# Side-chain changes in a minibinder against a YbaB/EbfC protein

The starting design was a 92-residue minibinder whose two helices, joined by an acidic loop, lay against the helices of a YbaB/EbfC family nucleoid-associated protein from Chloroflexota.

Target sequence: MSRQKNKPNKLSKGAGGIKGKFKQIQQLKQMQEEMKKTRSALAKEVVTVVSSEGGVTIEITGDQRVENILISKEFFASVDAKSLEDVLVKSVNEAIEQSQSLAASRLEKLTSGLGLGLS

Starting design: MSKERSKERLEKLKKVKEKLIRILRKLARLQEQIKKEEEEKEGDDGDDDEEITDEEFEKIFDSLDKMRRILNRIIKRYERRNGKKDDEEEDD

Backbone model:
Amino acid sequence: MSRQKNKPNKLSKGAGGIKGKFKQIQQLKQMQEEMKKTRSALAKEVVTVVSSEGGVTIEITGDQRVENILISKEFFASVDAKSLEDVLVKSVNEAIEQSQSLAASRLEKLTSGLGLGLS
Amino acid sequence: MSKERSKERLEKLKKVKEKLIRILRKLARLQEQIKKEEEEKEGDDGDDDEEITDEEFEKIFDSLDKMRRILNRIIKRYERRNGKKDDEEEDD
Repeated sequence: MSRQKNKPNKLSKGAGGIKGKFKQIQQLKQMQEEMKKTRSALAKEVVTVVSSEGGVTIEITGDQRVENILISKEFFASVDAKSLEDVLVKSVNEAIEQSQSLAASRLEKLTSGLGLGLS
Repeated sequence: MSKERSKERLEKLKKVKEKLIRILRKLARLQEQIKKEEEEKEGDDGDDDEEITDEEFEKIFDSLDKMRRILNRIIKRYERRNGKKDDEEEDD
């Protein structure tokens, strides 16, 4: 029985102890890298949306930046401004939805990475 | 997109958001615990290569919180679309 000014060992600190804390830090650093990669990929990936009439093409990134809008000469010559505006609204909203779907898909895959240390 | 698929995606996204929030809380507790241990050591040479600085903690926190904010924006858009659809159906 050690009764001298005995302090509990460090590993009496509950779950994990020193080795558990170091493992958590490494997992957090790994998650940070995965998050940076995911954001970088979303900013670089381009989704192409073509209007149902085929006259308007929208290029949008996974982080919802519109990179390009292309209006064919044939379509432009065949519509008035009101019709073009209606197609553009529809096409841009569809591009936003496709961009959000891409981002959602990538974020769902992060669930597997986020679960490494918790499962 | 079908209503069933949209609900499934929304639930998955909410689960990811919940996990991110848990991780952010764990990060805050870990940072506080490490600060406490550094004060008890009174400035001796702590862990040599395995310590993490406050700056590194903030970078990890910012990265995860940015992702949480992006996720929350997407979730809110899905909820708004479902809410508009439900309101229109109930009014009829």

Binder Leu27, Ile60, Leu64, Met67 and Leu71 covered a nonpolar surface that included target Leu28, Met35 and Leu107. Around it, binder Arg9, Glu37 and Arg81 formed salt bridges with target Glu108, Lys21 and Glu97, respectively. All structures were computed, and each outcome came from comparing modelled interfaces rather than from measurement.

## 1. Position 74

Changing binder isoleucine 74 to leucine was predicted to boost binding. Ile74 had only grazed the target, whereas Leu74 settled against target Gln100 and Ala103, suggesting that its differently branched side chain fitted better. This became the working design.

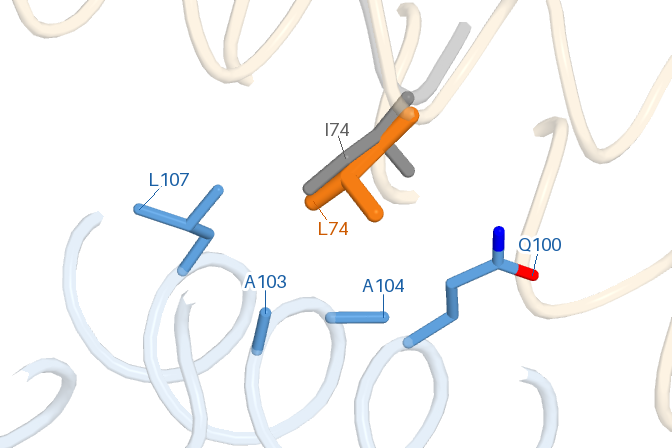
Isoleucine 74 (gray) to leucine (orange), with target Gln100, Ala103, Ala104 and Leu107 in blue. Dashes in these pictures mark polar contacts in a single prediction; the discussion ignores those that don't recur across predictions.

## 2. Position 53

Threonine 53 to isoleucine underperformed in silico. This loop position gained only a glancing contact with target Ile25, while binder Glu50 and Ile52 lost target Phe22 and Ile25. The change may have unsettled the loop, and it was dropped.

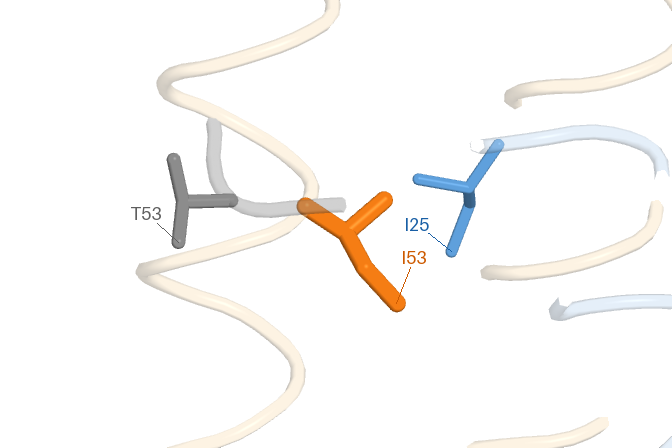
Threonine 53 to isoleucine near target Ile25, with the old binder overlaid on the new pose.

## 3. Positions 33, 50, 60 and 71

Glutamine 33 to glutamate, glutamate 50 to leucine, isoleucine 60 to valine and leucine 71 to valine together gave a predicted loss. Binder Glu33 paired with target Lys21, Leu50 added target Ile18, and both valines kept their partners. The contacts did not explain the loss, though shorter side chains may have filled the core less well. None was retained.

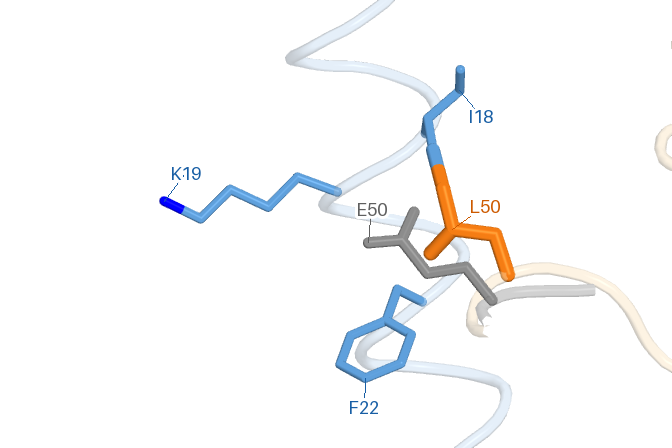
Glutamate 50 to leucine, with target Ile18, Lys19 and Phe22.

## 4. Positions 27, 57, 67 and 71

Leucine 27 to valine, phenylalanine 57 to alanine, methionine 67 to asparagine and leucine 71 to valine left the prediction about level. Binder Asn67 gave up target Thr38 and Leu110 but hydrogen-bonded to target Arg39, a possible compensation. The valines still reached target Leu28 and Leu107, and position 57 had no stable partner either way. The working design stood.

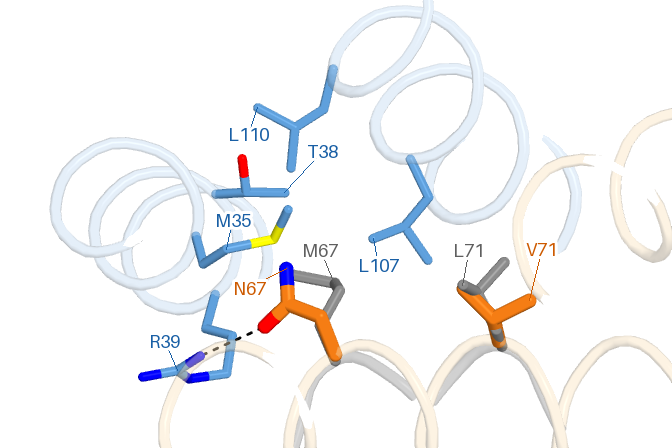
Methionine 67 to asparagine and leucine 71 to valine, near target Met35, Arg39 and Leu107.

## 5. Position 37

Glutamate 37 to lysine made little predicted difference and was not kept. It replaced a salt bridge to target Lys21 with two neighboring positive charges. That this was tolerated suggested the bridge contributed little, as is common where water screens charges.

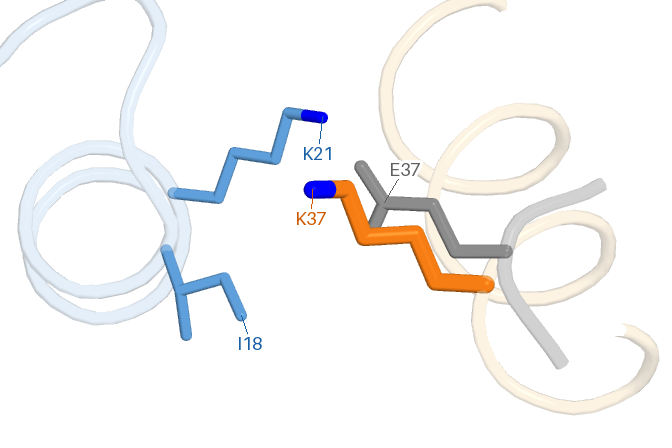
Glutamate 37 to lysine, with target Ile18 and Lys21.

## 6. Position 47

Aspartate 47 to glutamate was neutral in silico. Neither acidic loop residue engaged the target consistently, and aspartate stayed.

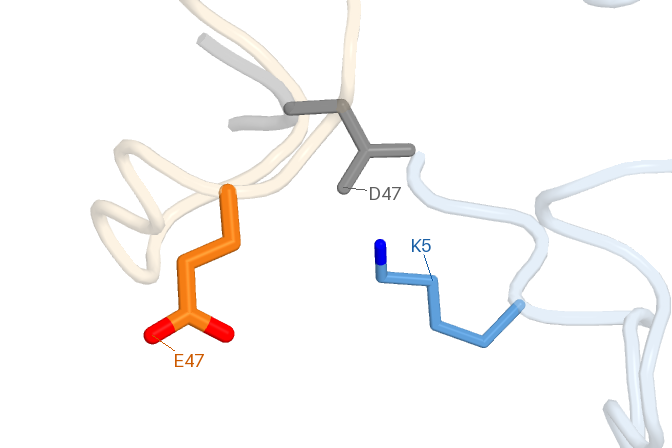
Aspartate 47 to glutamate, with target Lys5.

## 7. Positions 47, 63, 66 and 70

A design combining aspartate 47 to glutamate, serine 63 to leucine, lysine 66 to glutamate and isoleucine 70 to tyrosine was inferior by the score. Binder Glu66 turned a like-charge approach to target Arg39 into a salt bridge, and Tyr70 reached target Leu42, Ala103 and Leu107. However, binder Ser63's hydrogen bonds to target Arg39 vanished, and binder Ile60 and Met67 lost target Leu28 and Leu107. These losses may have outweighed the gains, and the set was discarded.

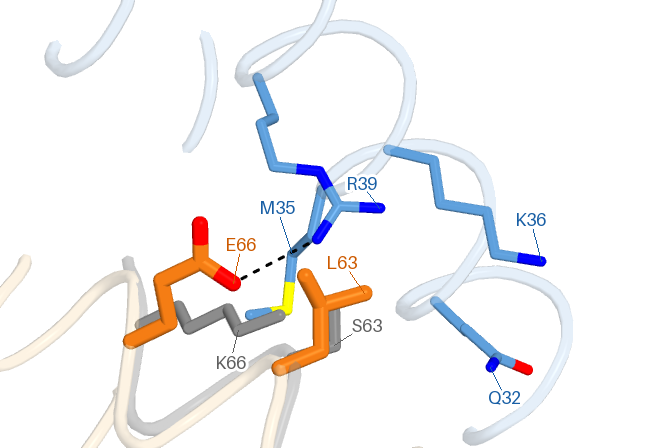
Serine 63 to leucine and lysine 66 to glutamate, near target Met35 and Arg39.

## 8. Positions 16, 50, 60 and 63

Valine 16 to isoleucine, glutamate 50 to alanine, isoleucine 60 to valine and serine 63 to leucine produced a large predicted loss. Binder Ile16 and Val60 touched more of the target, but Ala50 released target Phe22, and Leu63 again forfeited the hydrogen bonds to target Arg39. The binder also shifted, and its Arg9 lost target Ala104 and Glu108. No single change could be blamed, and none was kept.

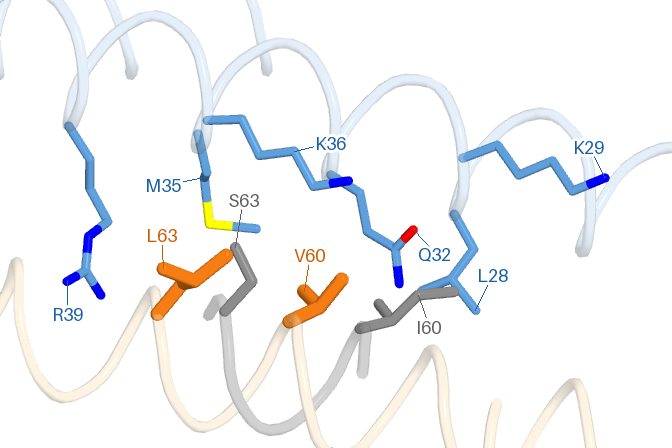
Isoleucine 60 to valine and serine 63 to leucine, near target Leu28, Gln32, Met35 and Arg39.

## 9. Positions 26, 37, 56 and 67

With lysine 26 to methionine, glutamate 37 to phenylalanine, glutamate 56 to alanine and methionine 67 to aspartate, predicted binding was essentially unchanged. Salt bridges to target Lys21 and Lys29 disappeared, while binder Met26 found target Leu28 and Phe37 found target Leu11 and Ile18. Binder Asp67 exchanged most of methionine's nonpolar contacts for a salt bridge to target Arg39. The trades apparently cancelled, and the working design remained.

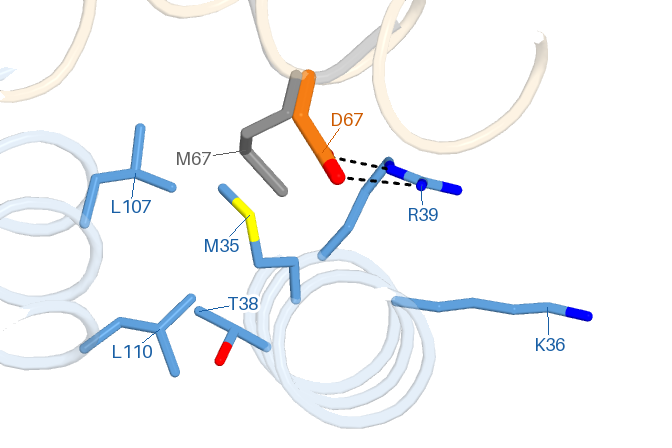
Methionine 67 to aspartate, near target Met35, Arg39 and Leu107.

## 10. Positions 27, 30, 78 and 81

The predicted effect of leucine 27 to isoleucine, leucine 30 to proline, tyrosine 78 to glutamate and arginine 81 to leucine was strongly negative. The original residues had touched both target helices, but this design could not be placed reliably and was rejected. Proline interrupts helical hydrogen bonding, making binder Pro30 a plausible but unproven cause.

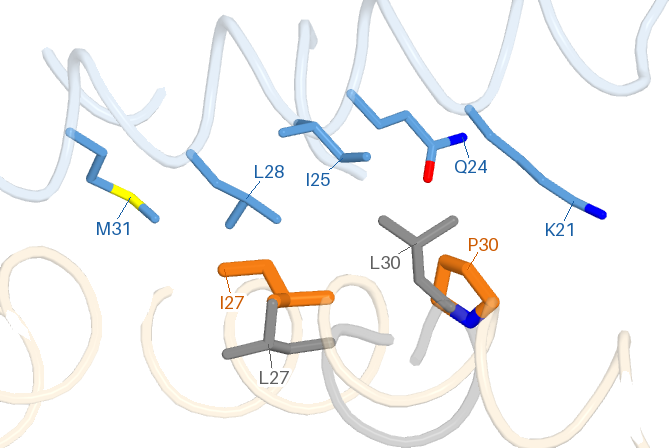
Leucine 30 to proline and leucine 27 to isoleucine, overlaid on the earlier pose near target Lys21, Ile25 and Leu28.

## 11. Positions 12, 20, 45 and 77

Lysine 12 to arginine, leucine 20 to phenylalanine, aspartate 45 to isoleucine and arginine 77 to alanine together outperformed the working design in silico. Binder Arg12 added a salt bridge to target Glu108, and Phe20 rested against target Thr111, whereas Leu20 had only skimmed target Met35 and Leu114. Binder position 45 stayed unengaged, and Ala77 largely withdrew from target Gln100. The charge pair and larger ring were likely contributors, although neither was tested alone. All four changes were carried forward.

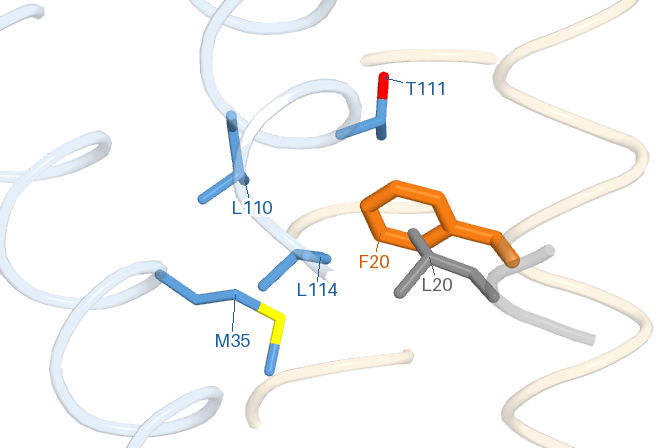
Leucine 20 to phenylalanine, with target Met35, Leu110, Thr111 and Leu114.

## 12. Position 33

Glutamine 33 to glutamate, now alone, roughly tied with the working design and was not adopted. A salt bridge to target Lys21 replaced a faint contact, but binder Ile34 lost that same lysine, perhaps offsetting any benefit.

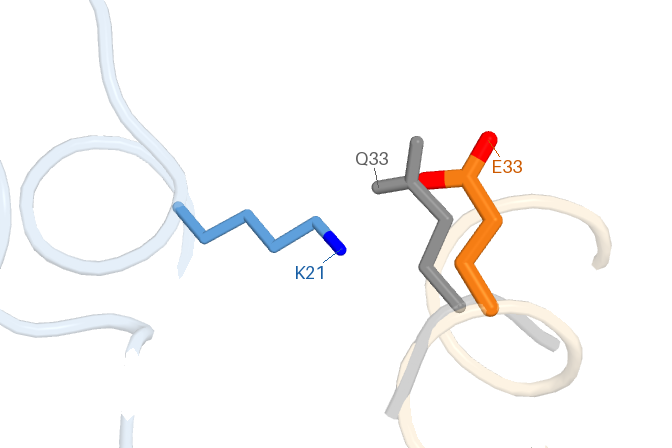
Glutamine 33 to glutamate near target Lys21, with the old binder overlaid on the new pose.

## 13. Position 6

Serine 6 to alanine had no appreciable predicted effect. Alanine generally favors helices, but neither residue made lasting contact with the target, and serine remained.

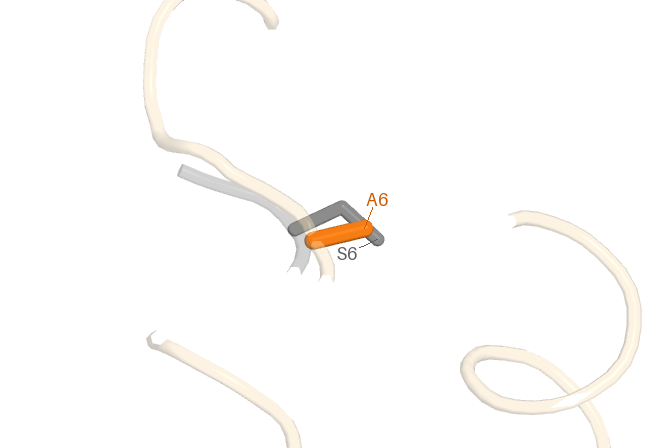
Serine 6 to alanine, with no target residue close enough to draw.

## 14. Position 70

Isoleucine 70 to arginine was predicted to diminish binding. Binder Ile70 had brushed target Arg39 and Leu107, while Arg70 made fuller contact with target Leu42 and Leu107. Placing a positive charge among leucines and near another arginine may have cost more than the added contact returned, and isoleucine was retained.

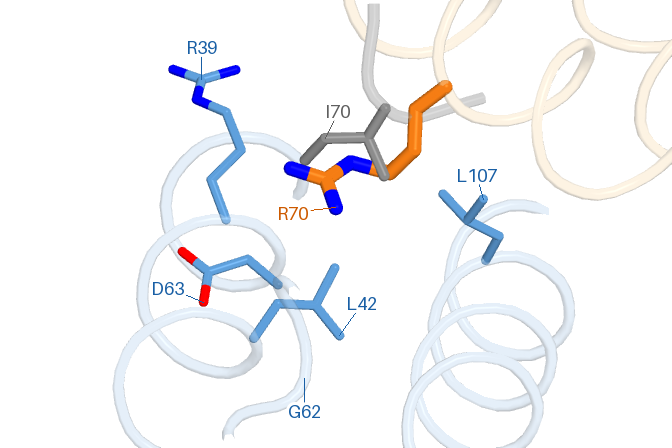
Isoleucine 70 to arginine, near target Arg39, Leu42 and Leu107.

## 15. Position 50

Glutamate 50 to alanine brought neither a predicted gain nor a loss, and was not kept. In this working design, binder Glu50 no longer held target Phe22, so shortening it removed no stable contact.

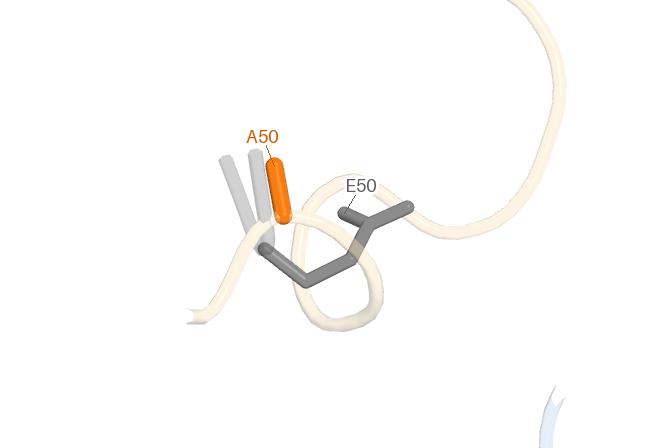
Glutamate 50 to alanine, with no target residue close enough to draw.

## 16. Positions 27, 37, 52 and 78

Leucine 27 to lysine, glutamate 37 to serine, isoleucine 52 to valine and tyrosine 78 to glutamine underperformed in silico and were set aside. Binder Lys27 left target Leu28, Ser37 lost the salt bridge to target Lys21, and Gln78 disengaged, although Val52 added target Lys29. Since position 37 had tolerated charge reversal, a charge at nonpolar position 27 seemed a likelier cause.

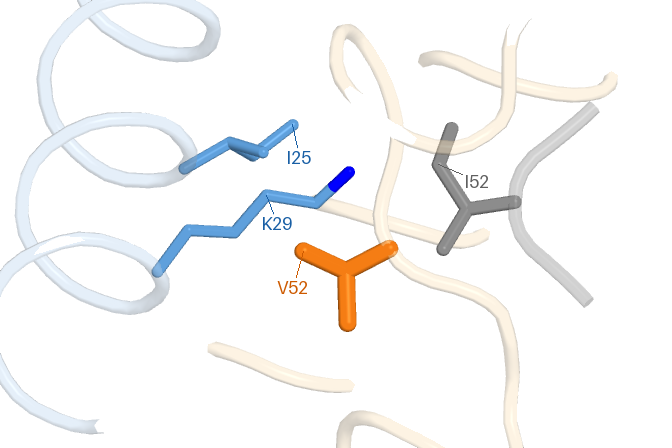
Isoleucine 52 to valine, with target Ile25 and Lys29.

## The final design

Design 11 was the best overall and far superior to the start by the score. It carried Leu74 from design 1, together with Arg12, Phe20, Ile45 and Ala77.

Final sequence: MSKERSKERLERLKKVKEKFIRILRKLARLQEQIKKEEEEKEGDIGDDDEEITDEEFEKIFDSLDKMRRILNRLIKAYERRNGKKDDEEEDD

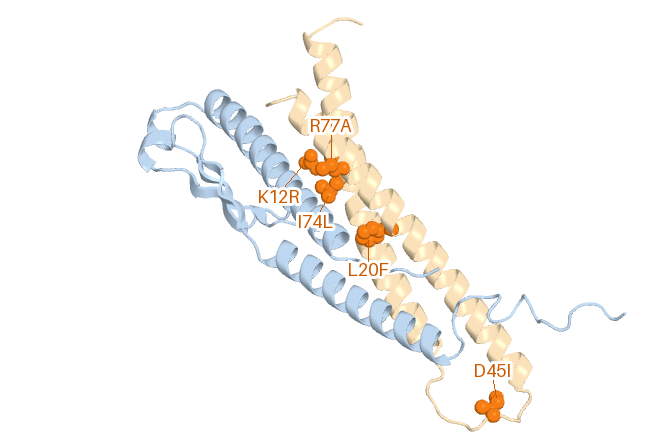
The final complex, with the target pale blue, the binder pale orange and side chains that differ from the start as orange spheres.

## What the predictions favored

The predictions favored nonpolar side chains at binder positions 23, 27, 60, 64, 67 and 71, covering target Leu28, Met31, Met35 and Leu107. Position 67 also tolerated, within combinations, polar residues that engaged target Arg39. Leucine at binder position 74, against target Gln100 and Ala103, was the only gain isolated by a single change. Binder Arg12 facing target Glu108 and Phe20 against target Thr111 were favored as part of a group.

Changes to avoid were isoleucine at binder position 53 and arginine at 70 and, on evidence from combinations only, proline at 30, lysine at 27, valine at 60 and leucine in place of the small, polar Ser63. Adding or removing a salt bridge to target Lys21 made little predicted difference, as did small changes at the unengaged binder positions 6, 47 and 50.